User: The target is a bacterial cupin type-2 domain-containing protein: MATAELVRWDTVPLETVNPMMQRRIITGELMTLARIWFKDGFLVPRHSHHNEQITQVVAGVMRFSFGADGADVRDVGPGEVVVIPANLPHEALCIGDVEEIDMWAPRRDDWLNKSDTYLRG

The starting nanobody, numbered sequentially along its chain, is: EVQLLESGGGEVQPGGSLRLSCAASGFTYDVLWESWYRQAPGKQREWVSTIAILDRTHYAESVKGRFTISRDNAKNTLYLQMSSLRAEDTAVYYCARFILVPGSSDGWYVKNVWGQGTLVTVKP

A model of the two together, with the target as the first chain:
């Protein structure tokens, strides 16, 4: 029988993905939860993934562009949440320094095996 | 192929100034951000400064107020203006670009492009 795990965020390793982006990642069997910090002017390049994503912005503004043509533009600010369906292409521009909380299902295996080349290169 | 070439390094007295340049050749790709790094003898390479979308600039605490990053897109050149130089600023300085490269059938990817470095020596 599986048991619950209590995790404090301050025990989760802080990863510097690039000079503009840091994250702390908790991965369960089915889901990924992350706290992510971005610097003003960072662009998360257009990408898609099979995971459904829910993003809550805590500070700053994320300007999302959704769809293959990027025509659906939404600014997501503090206290707002966006639900991003599986396989929907999206990119996001950080306006101000951004802190956000993100969750995905199924879990982000590309983050576990460091194959998220749209962020790392 | 994209190549980056740093110049402007040299020897300088404490409190002096230098301007580093990083010229890029072979470019038609979108640039996500451009950065300067440095590596002092026996130390790990450290981030110095970044210029990002909409010319947003970011600096390591150790250089804030002394260094200024800028770029001239017409000349495809990144700059680092260094002032109030200290002995601890002695290092090989590298420029780097993070670019979007179109992939074949799978879209695009991020590529890291690095220069060869230019030595800055601040006399004791």
């Amino acid at each position: 029988m599986a048991t619950a795990e209590l995790v404090r965020w301050d025990t989760v390793p802080l990863e510097t993905v690039n000079p503009m982006m840091q994250r702390r990642i908790i991965t369960g069997e089915l889901m990924t939860l992350a706290r992510i910090w971005f610097k003003d002017g960072f662009l998360v390049p257009r990408h898609s993934h099979h995971n459904e994503q829910i993003t809550q912005v805590v500070a700053g503004v994320m300007r999302f562009s959704f769809g293959a043509d990027g025509a659906d533009v939404r600014d997501v600010g503090p206290g707002e949440v966006v639900v991003i369906p599986a396989n929907l292409p999206h990119e996001a521009l950080c306006i101000g320094d951004v802190e956000e909380i993100d969750m995905w299902a199924p879990r982000r295996d590309d983050w576990l095996n460091k194959s998220d080349t749209y962020l790392r290169g | 192929e994209v190549q980056l070439l740093e110049s402007g390094g040299g020897e300088v007295q404490p409190g002096g100034s230098l301007r580093l340049s990083c010229a890029a050749s072979g470019f038609t790709y979108d640039v996500l951000w451009e950065s300067w790094y440095r590596q002092a003898p026996g130390k790990q390479r450290e981030w110095v400064s970044t210029i990002a979308i909409l010319d947003r600039t970011h600096y390591a605490e150790s250089v804030k107020g002394r260094f200024t990053i800028s770029r001239d897109n017409a000349k495809n050149t990144l700059y680092l203006q260094m002032s109030s130089l200290r002995a601890e600023d002695t290092a090989v300085y590298y420029c780097a670009r993070f670019i979007l490269v179109p992939g074949s059938s799978d879209g695009w990817y991020v590529k890291n492009v690095w220069g060869q470095g230019t030595l800055v020596t601040v006399k004791p």

Every structure and outcome here is computed, with nothing measured in a lab.

The first round changes the binder by L32->H and T50->V. L32 rests on target P45, and T50 on target M20. What happens?

Advisor: The pair is disfavored by the calculation, so the start remains the running best. No reliable pose emerges. Histidine may suit the nonpolar proline less than leucine does, but either change could be responsible.

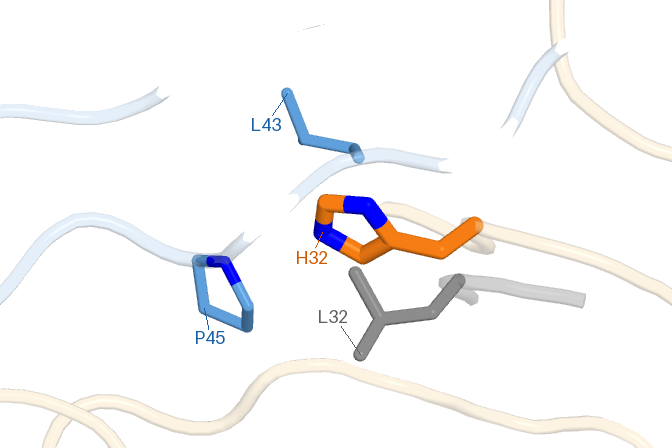
L32->H near target L43 and P45, with the old side chain gray, the new one orange and target residues blue. In every panel, a dashed line is a polar contact in that particular model; the discussion ignores those that don't recur across predictions.

User: What about W33->Y with H58->A? W33 touches target N18, M20 and F42. H58 meets target M20, K39 and D40, hydrogen bonding to the D40 backbone.

Advisor: The calculation disfavors this too, and cannot place the binder with confidence. Alanine cannot make histidine's side-chain hydrogen bond, and tyrosine puts a hydroxyl near a largely greasy patch; both might matter.

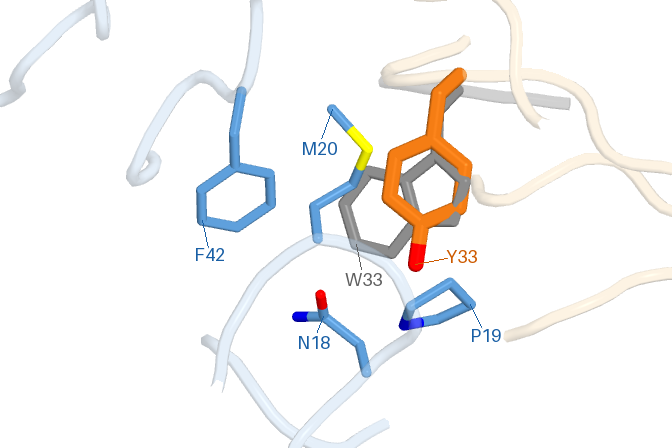
W33->Y beside target N18, P19, M20 and F42.

User: And W108->Y with Y109->E, in CDR3? W108 lies against target P45, R46 and Y118 and hydrogen bonds to the R46 backbone. Y109 has no lasting contact.

Advisor: This is favored by the calculation and becomes the running best. Y108 touches only target R46, while E109 reaches target T117. These contacts do not readily explain the gain.

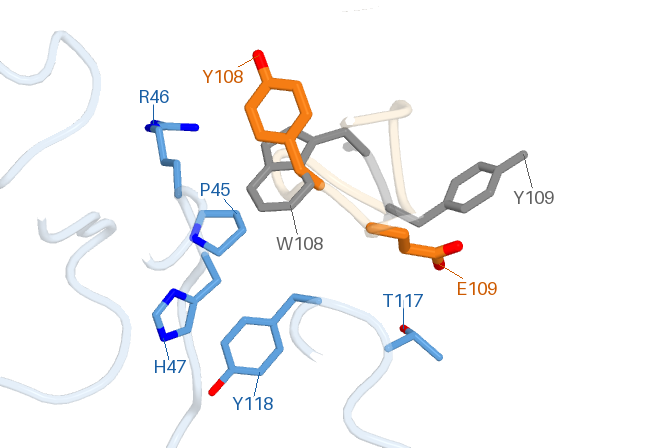
W108->Y and Y109->E with target P45, R46, H47, T117 and Y118.

User: From there, how do H58->F and D106->G fare? H58 hydrogen bonds to target D40, and the backbone of D106 to target R46.

Advisor: They are strongly disfavored and dropped, with no dependable pose. Phenylalanine lacks histidine's polar nitrogens, and glycine may loosen CDR3, so both bonds could suffer.

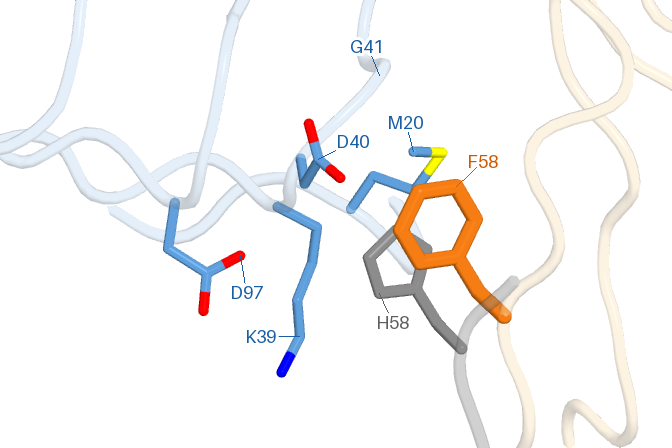
H58->F among target M20, K39, D40, G41 and D97.

User: Suppose those same residues, bonded to target D40 and R46, change by H58->N and D106->W instead?

Advisor: Again the calculation strongly disfavors the pair, and the pose is uncertain. Asparagine may not reach as histidine does, or tryptophan may crowd the loop; this round cannot separate the two.

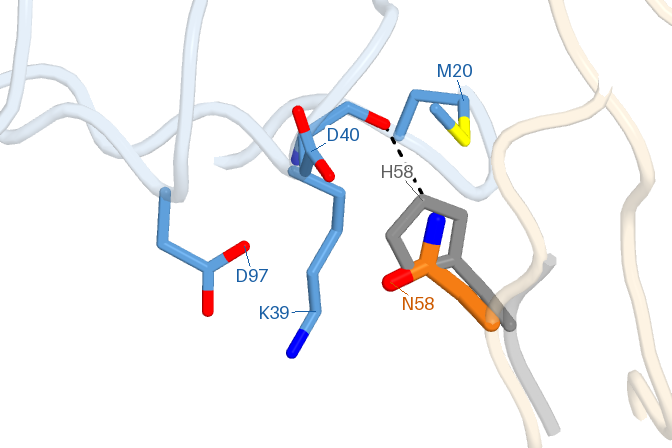
H58->N near target M20, K39, D40 and D97.

User: Next are D30->R and L100->V. D30 has no steady partner, and L100 leans on target P45.

Advisor: The calculation favors them, and both carry forward. R30 lies against target L43 and forms a salt bridge with target E91, while V100 has no stable contact. Binder L32 and V110 now meet target P45, and binder F98 gains target G121, though the loop's links to target T117 lapse. Placing a positive charge near a glutamate plausibly helps, but that change is not isolated.

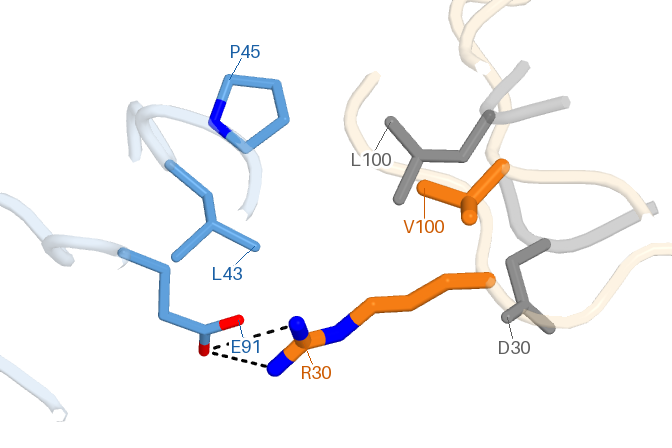
D30->R and L100->V with target L43, P45 and E91.

User: What of R30->Y and Y108->W? R30 contacts target L43 and E91, while Y108 now holds nothing steadily.

Advisor: That combination is disfavored, so the running best stands. Y30 keeps target L43, and W108 touches target R46. The salt bridge is gone, which probably outweighs the added contact.

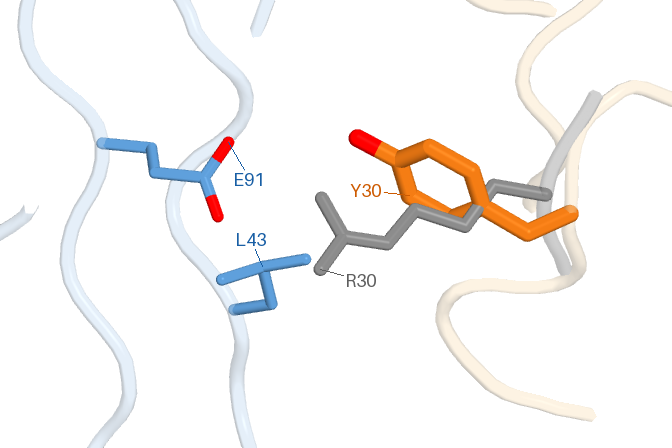
R30->Y beside target L43 and E91.

User: How about H58->N with F98->N? H58 sits on target K39 and D40, and F98 on target L119, R120 and G121.

Advisor: These are heavily disfavored by the calculation, which finds no convincing pose. Removing the ring that lies along the target's tail may be costly, as may disturbing the hydrogen bond to target D40.

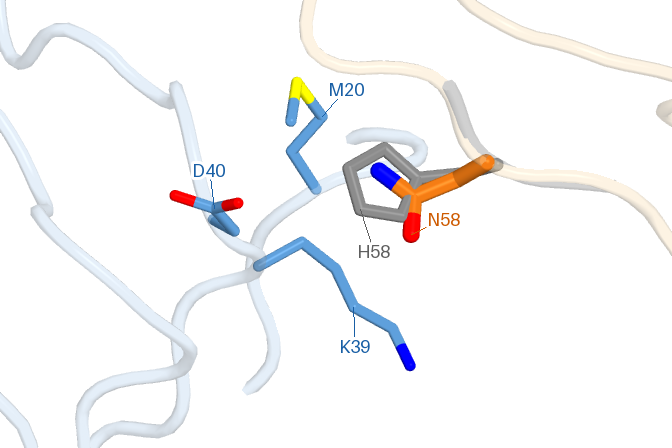
H58->N with target M20, K39 and D40.

User: And Y108->F with N112->D? Y108 lacks a steady contact, and N112 only grazes target R120 and G121.

Advisor: The calculation is about neutral, and neither is kept. F108 brushes target R46 and Y118, and D112 brushes target G121. Elsewhere, contacts with target P45 and T117 appear as others with L43, P19 and M20 fade. Both changed positions seem peripheral.

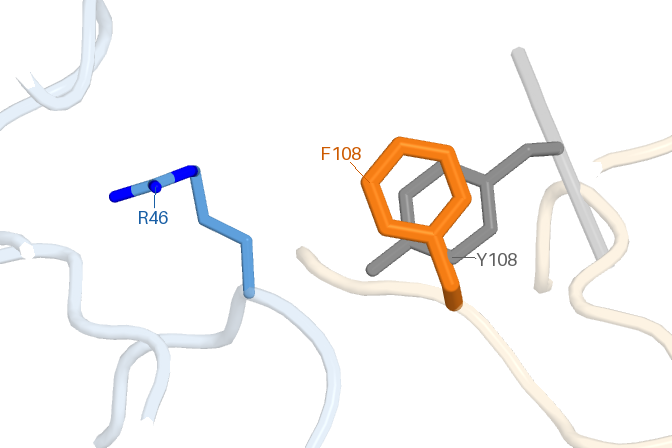
Y108->F near target R46, with the old binder laid onto the new pose.

User: What follows from L32->G and Y108->G? L32 covers target L43 and P45, while Y108 is still unengaged.

Advisor: The variant is strongly disfavored. G32 scarcely reaches target L43, and binder R30 and F98 lose packing. New backbone hydrogen bonds, from binder G108 to target R46 and binder D106 to target S48, do not rescue it. Lost nonpolar cover is a likely cause, perhaps along with floppier loops.

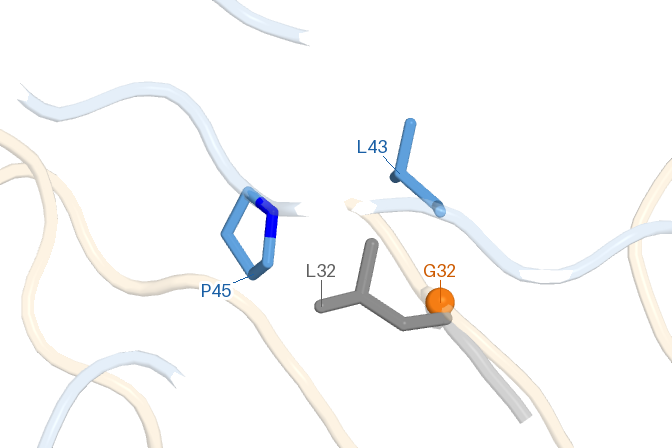
L32->G beside target L43 and P45.

User: Consider R30->H and F98->W. R30 touches target L43 and pairs with target E91; F98 lies along target L119, R120 and G121.

Advisor: The calculation disfavors this by a wide margin, leaving the pose unresolved. Histidine, shorter and mostly neutral, is an unlikely substitute in the salt bridge, and tryptophan may be too bulky against the tail.

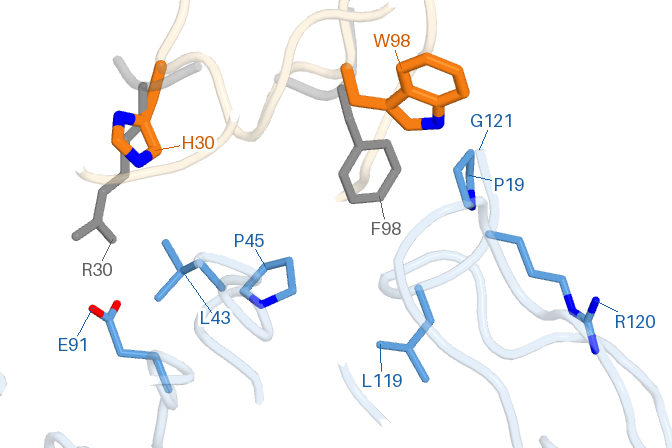
F98->W and R30->H with target P19, L43, P45, E91, L119, R120 and G121.

User: What about W33->F with H58->N? W33 contacts target N18, M20 and F42. H58 contacts target K39 and D40, with its bond to the D40 backbone.

Advisor: This pair is favored, giving a new running best. F33 keeps those partners and adds target P19, while N58 retains only target K39. Binder I53 trades its backbone bond with target G41 for contact with target L43. The smaller ring may fit this patch better, though it is not tested alone. Asparagine at 58 is evidently tolerable here, so its earlier losses may owe more to the accompanying changes.

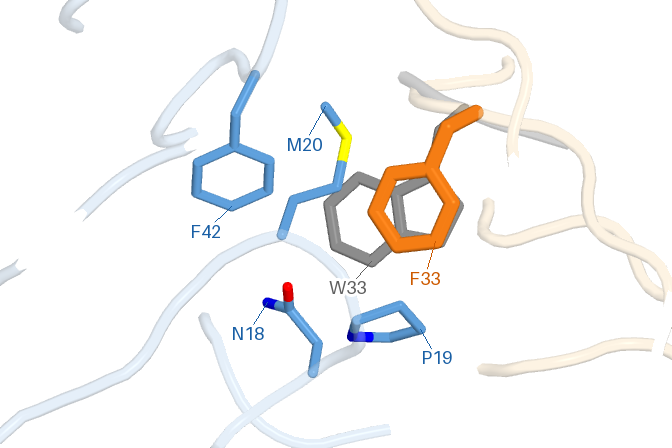
W33->F among target N18, P19, M20 and F42.

User: Then F33->L and A52->E? F33 touches target N18, P19, M20 and F42, and A52 tucks against target M20 and G41.

Advisor: Together they are sharply disfavored by the calculation, and no trustworthy pose remains. Glutamate probably forces bulk and charge into a tight spot near target D40, and leucine may cover the patch less well than a flat ring.

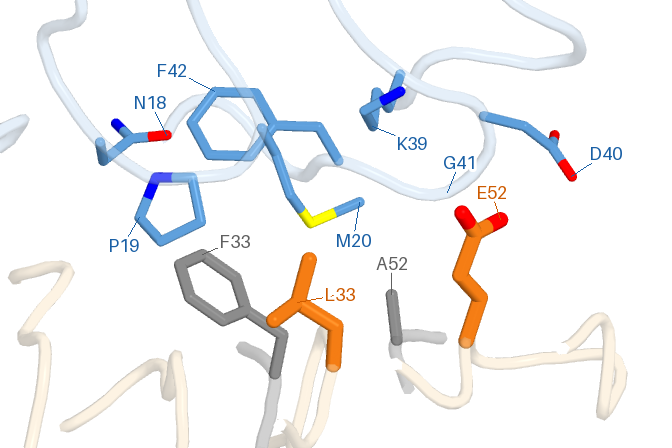
F33->L and A52->E with target N18, P19, M20, K39, D40, G41 and F42.

User: How do I53->V and Y108->M compare? I53 rests on target L43 and L93, while Y108 skims target R46 and Y118.

Advisor: The calculation has no real preference, so the running best stays. V53 keeps target L93 and makes a backbone hydrogen bond with target G41, perhaps offsetting the missing L43 contact. M108 only grazes target R46, T117 and Y118.

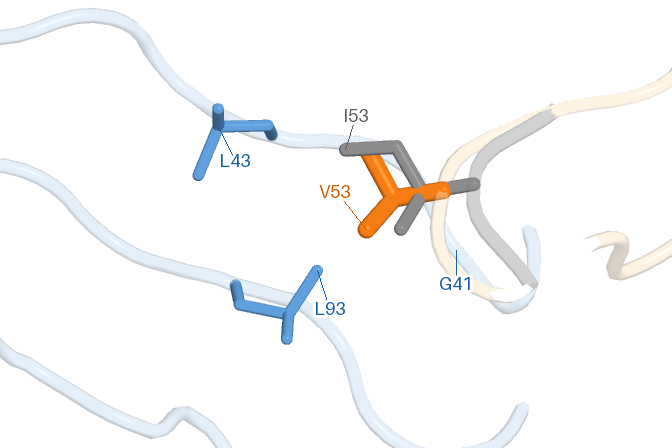
I53->V near target G41, L43 and L93.

User: And R56->Y with E109->Q? R56 lies on target D40 and G41, forming a salt bridge with D40. E109 touches target T117.

Advisor: This round is strongly disfavored. Y56 meets target M20, K39 and D40 without the charge pairing, while Q109 still touches target T117. Binder I53 and N58 lose their packing too. The missing salt bridge seems the likelier cause, since it may steady all of CDR2.

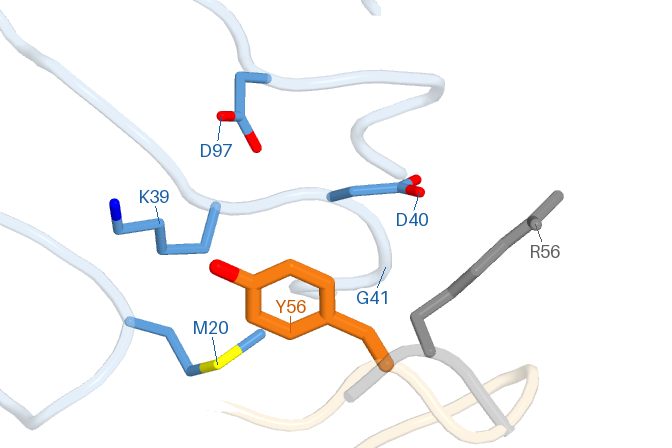
R56->Y among target M20, K39, D40, G41 and D97.

User: What happens with I53->Y and N58->H? I53 contacts target L43 and L93, and N58 target K39.

Advisor: The calculation favors the pair, and both are kept. Y53 spreads over target G41, L43 and L93, with a backbone hydrogen bond to G41. H58 again meets target M20, K39 and D40 and bonds to the D40 backbone. Both plausibly seat CDR2 more fully, so neither takes sole credit.

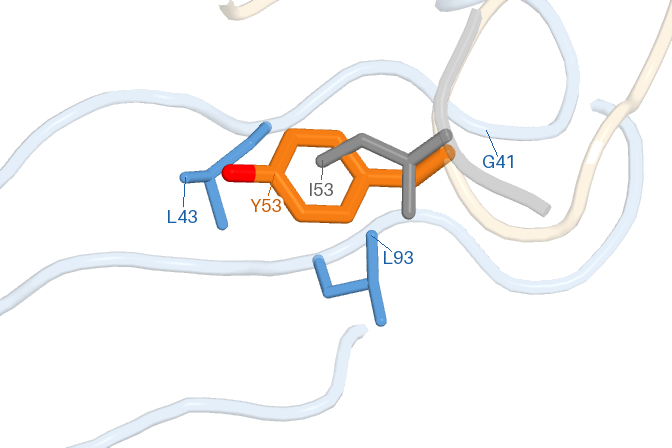
I53->Y beside target G41, L43 and L93.

User: Which design is best overall, and what does this target want?

Advisor: The best is that latest variant: EVQLLESGGGEVQPGGSLRLSCAASGFTYRVLFESWYRQAPGKQREWVSTIAYLDRTHYAESVKGRFTISRDNAKNTLYLQMSSLRAEDTAVYYCARFIVVPGSSDGYEVKNVWGQGTLVTVKP

It differs from the start by D30->R, W33->F, I53->Y, L100->V, W108->Y and Y109->E. The calculation strongly favors it over the start, and its predicted interface is confident.

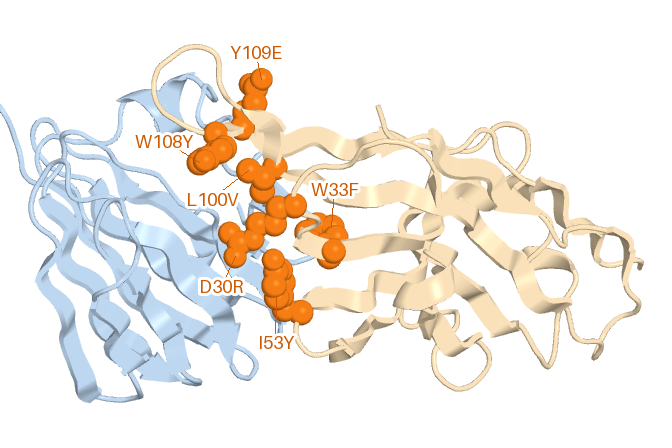
The whole final complex, with the target pale blue, the binder pale orange and side chains that differ from the start as orange spheres.

The predictions favor a nonpolar center flanked by charge pairs. In the center, binder F33 sets a compact aromatic ring on target N18, P19, M20 and F42, supported by framework W47 and T50. Binder L32 covers target L43 and P45 with an aliphatic side chain, and binder Y53 lays a ring over target G41, L43 and L93.

On the flanks, they favor arginines at binder 30 and 56, facing target E91 and D40, and histidine at binder 58 to bond with the D40 backbone, although asparagine can be tolerated. Along the target's tail, binder F98 and V110 supply nonpolar packing, with V110 also bonding to the backbone of target T117. Binder position 108 appears fairly permissive.

Because the changes come in pairs, the cautions are inferences: avoid removing either arginine, putting glycine or histidine at binder 32, placing a large charged residue at binder 52, or swapping binder F98 for something small and polar or bulkier. Binder D106 is also best left alone, as both variants replacing it are strongly disfavored.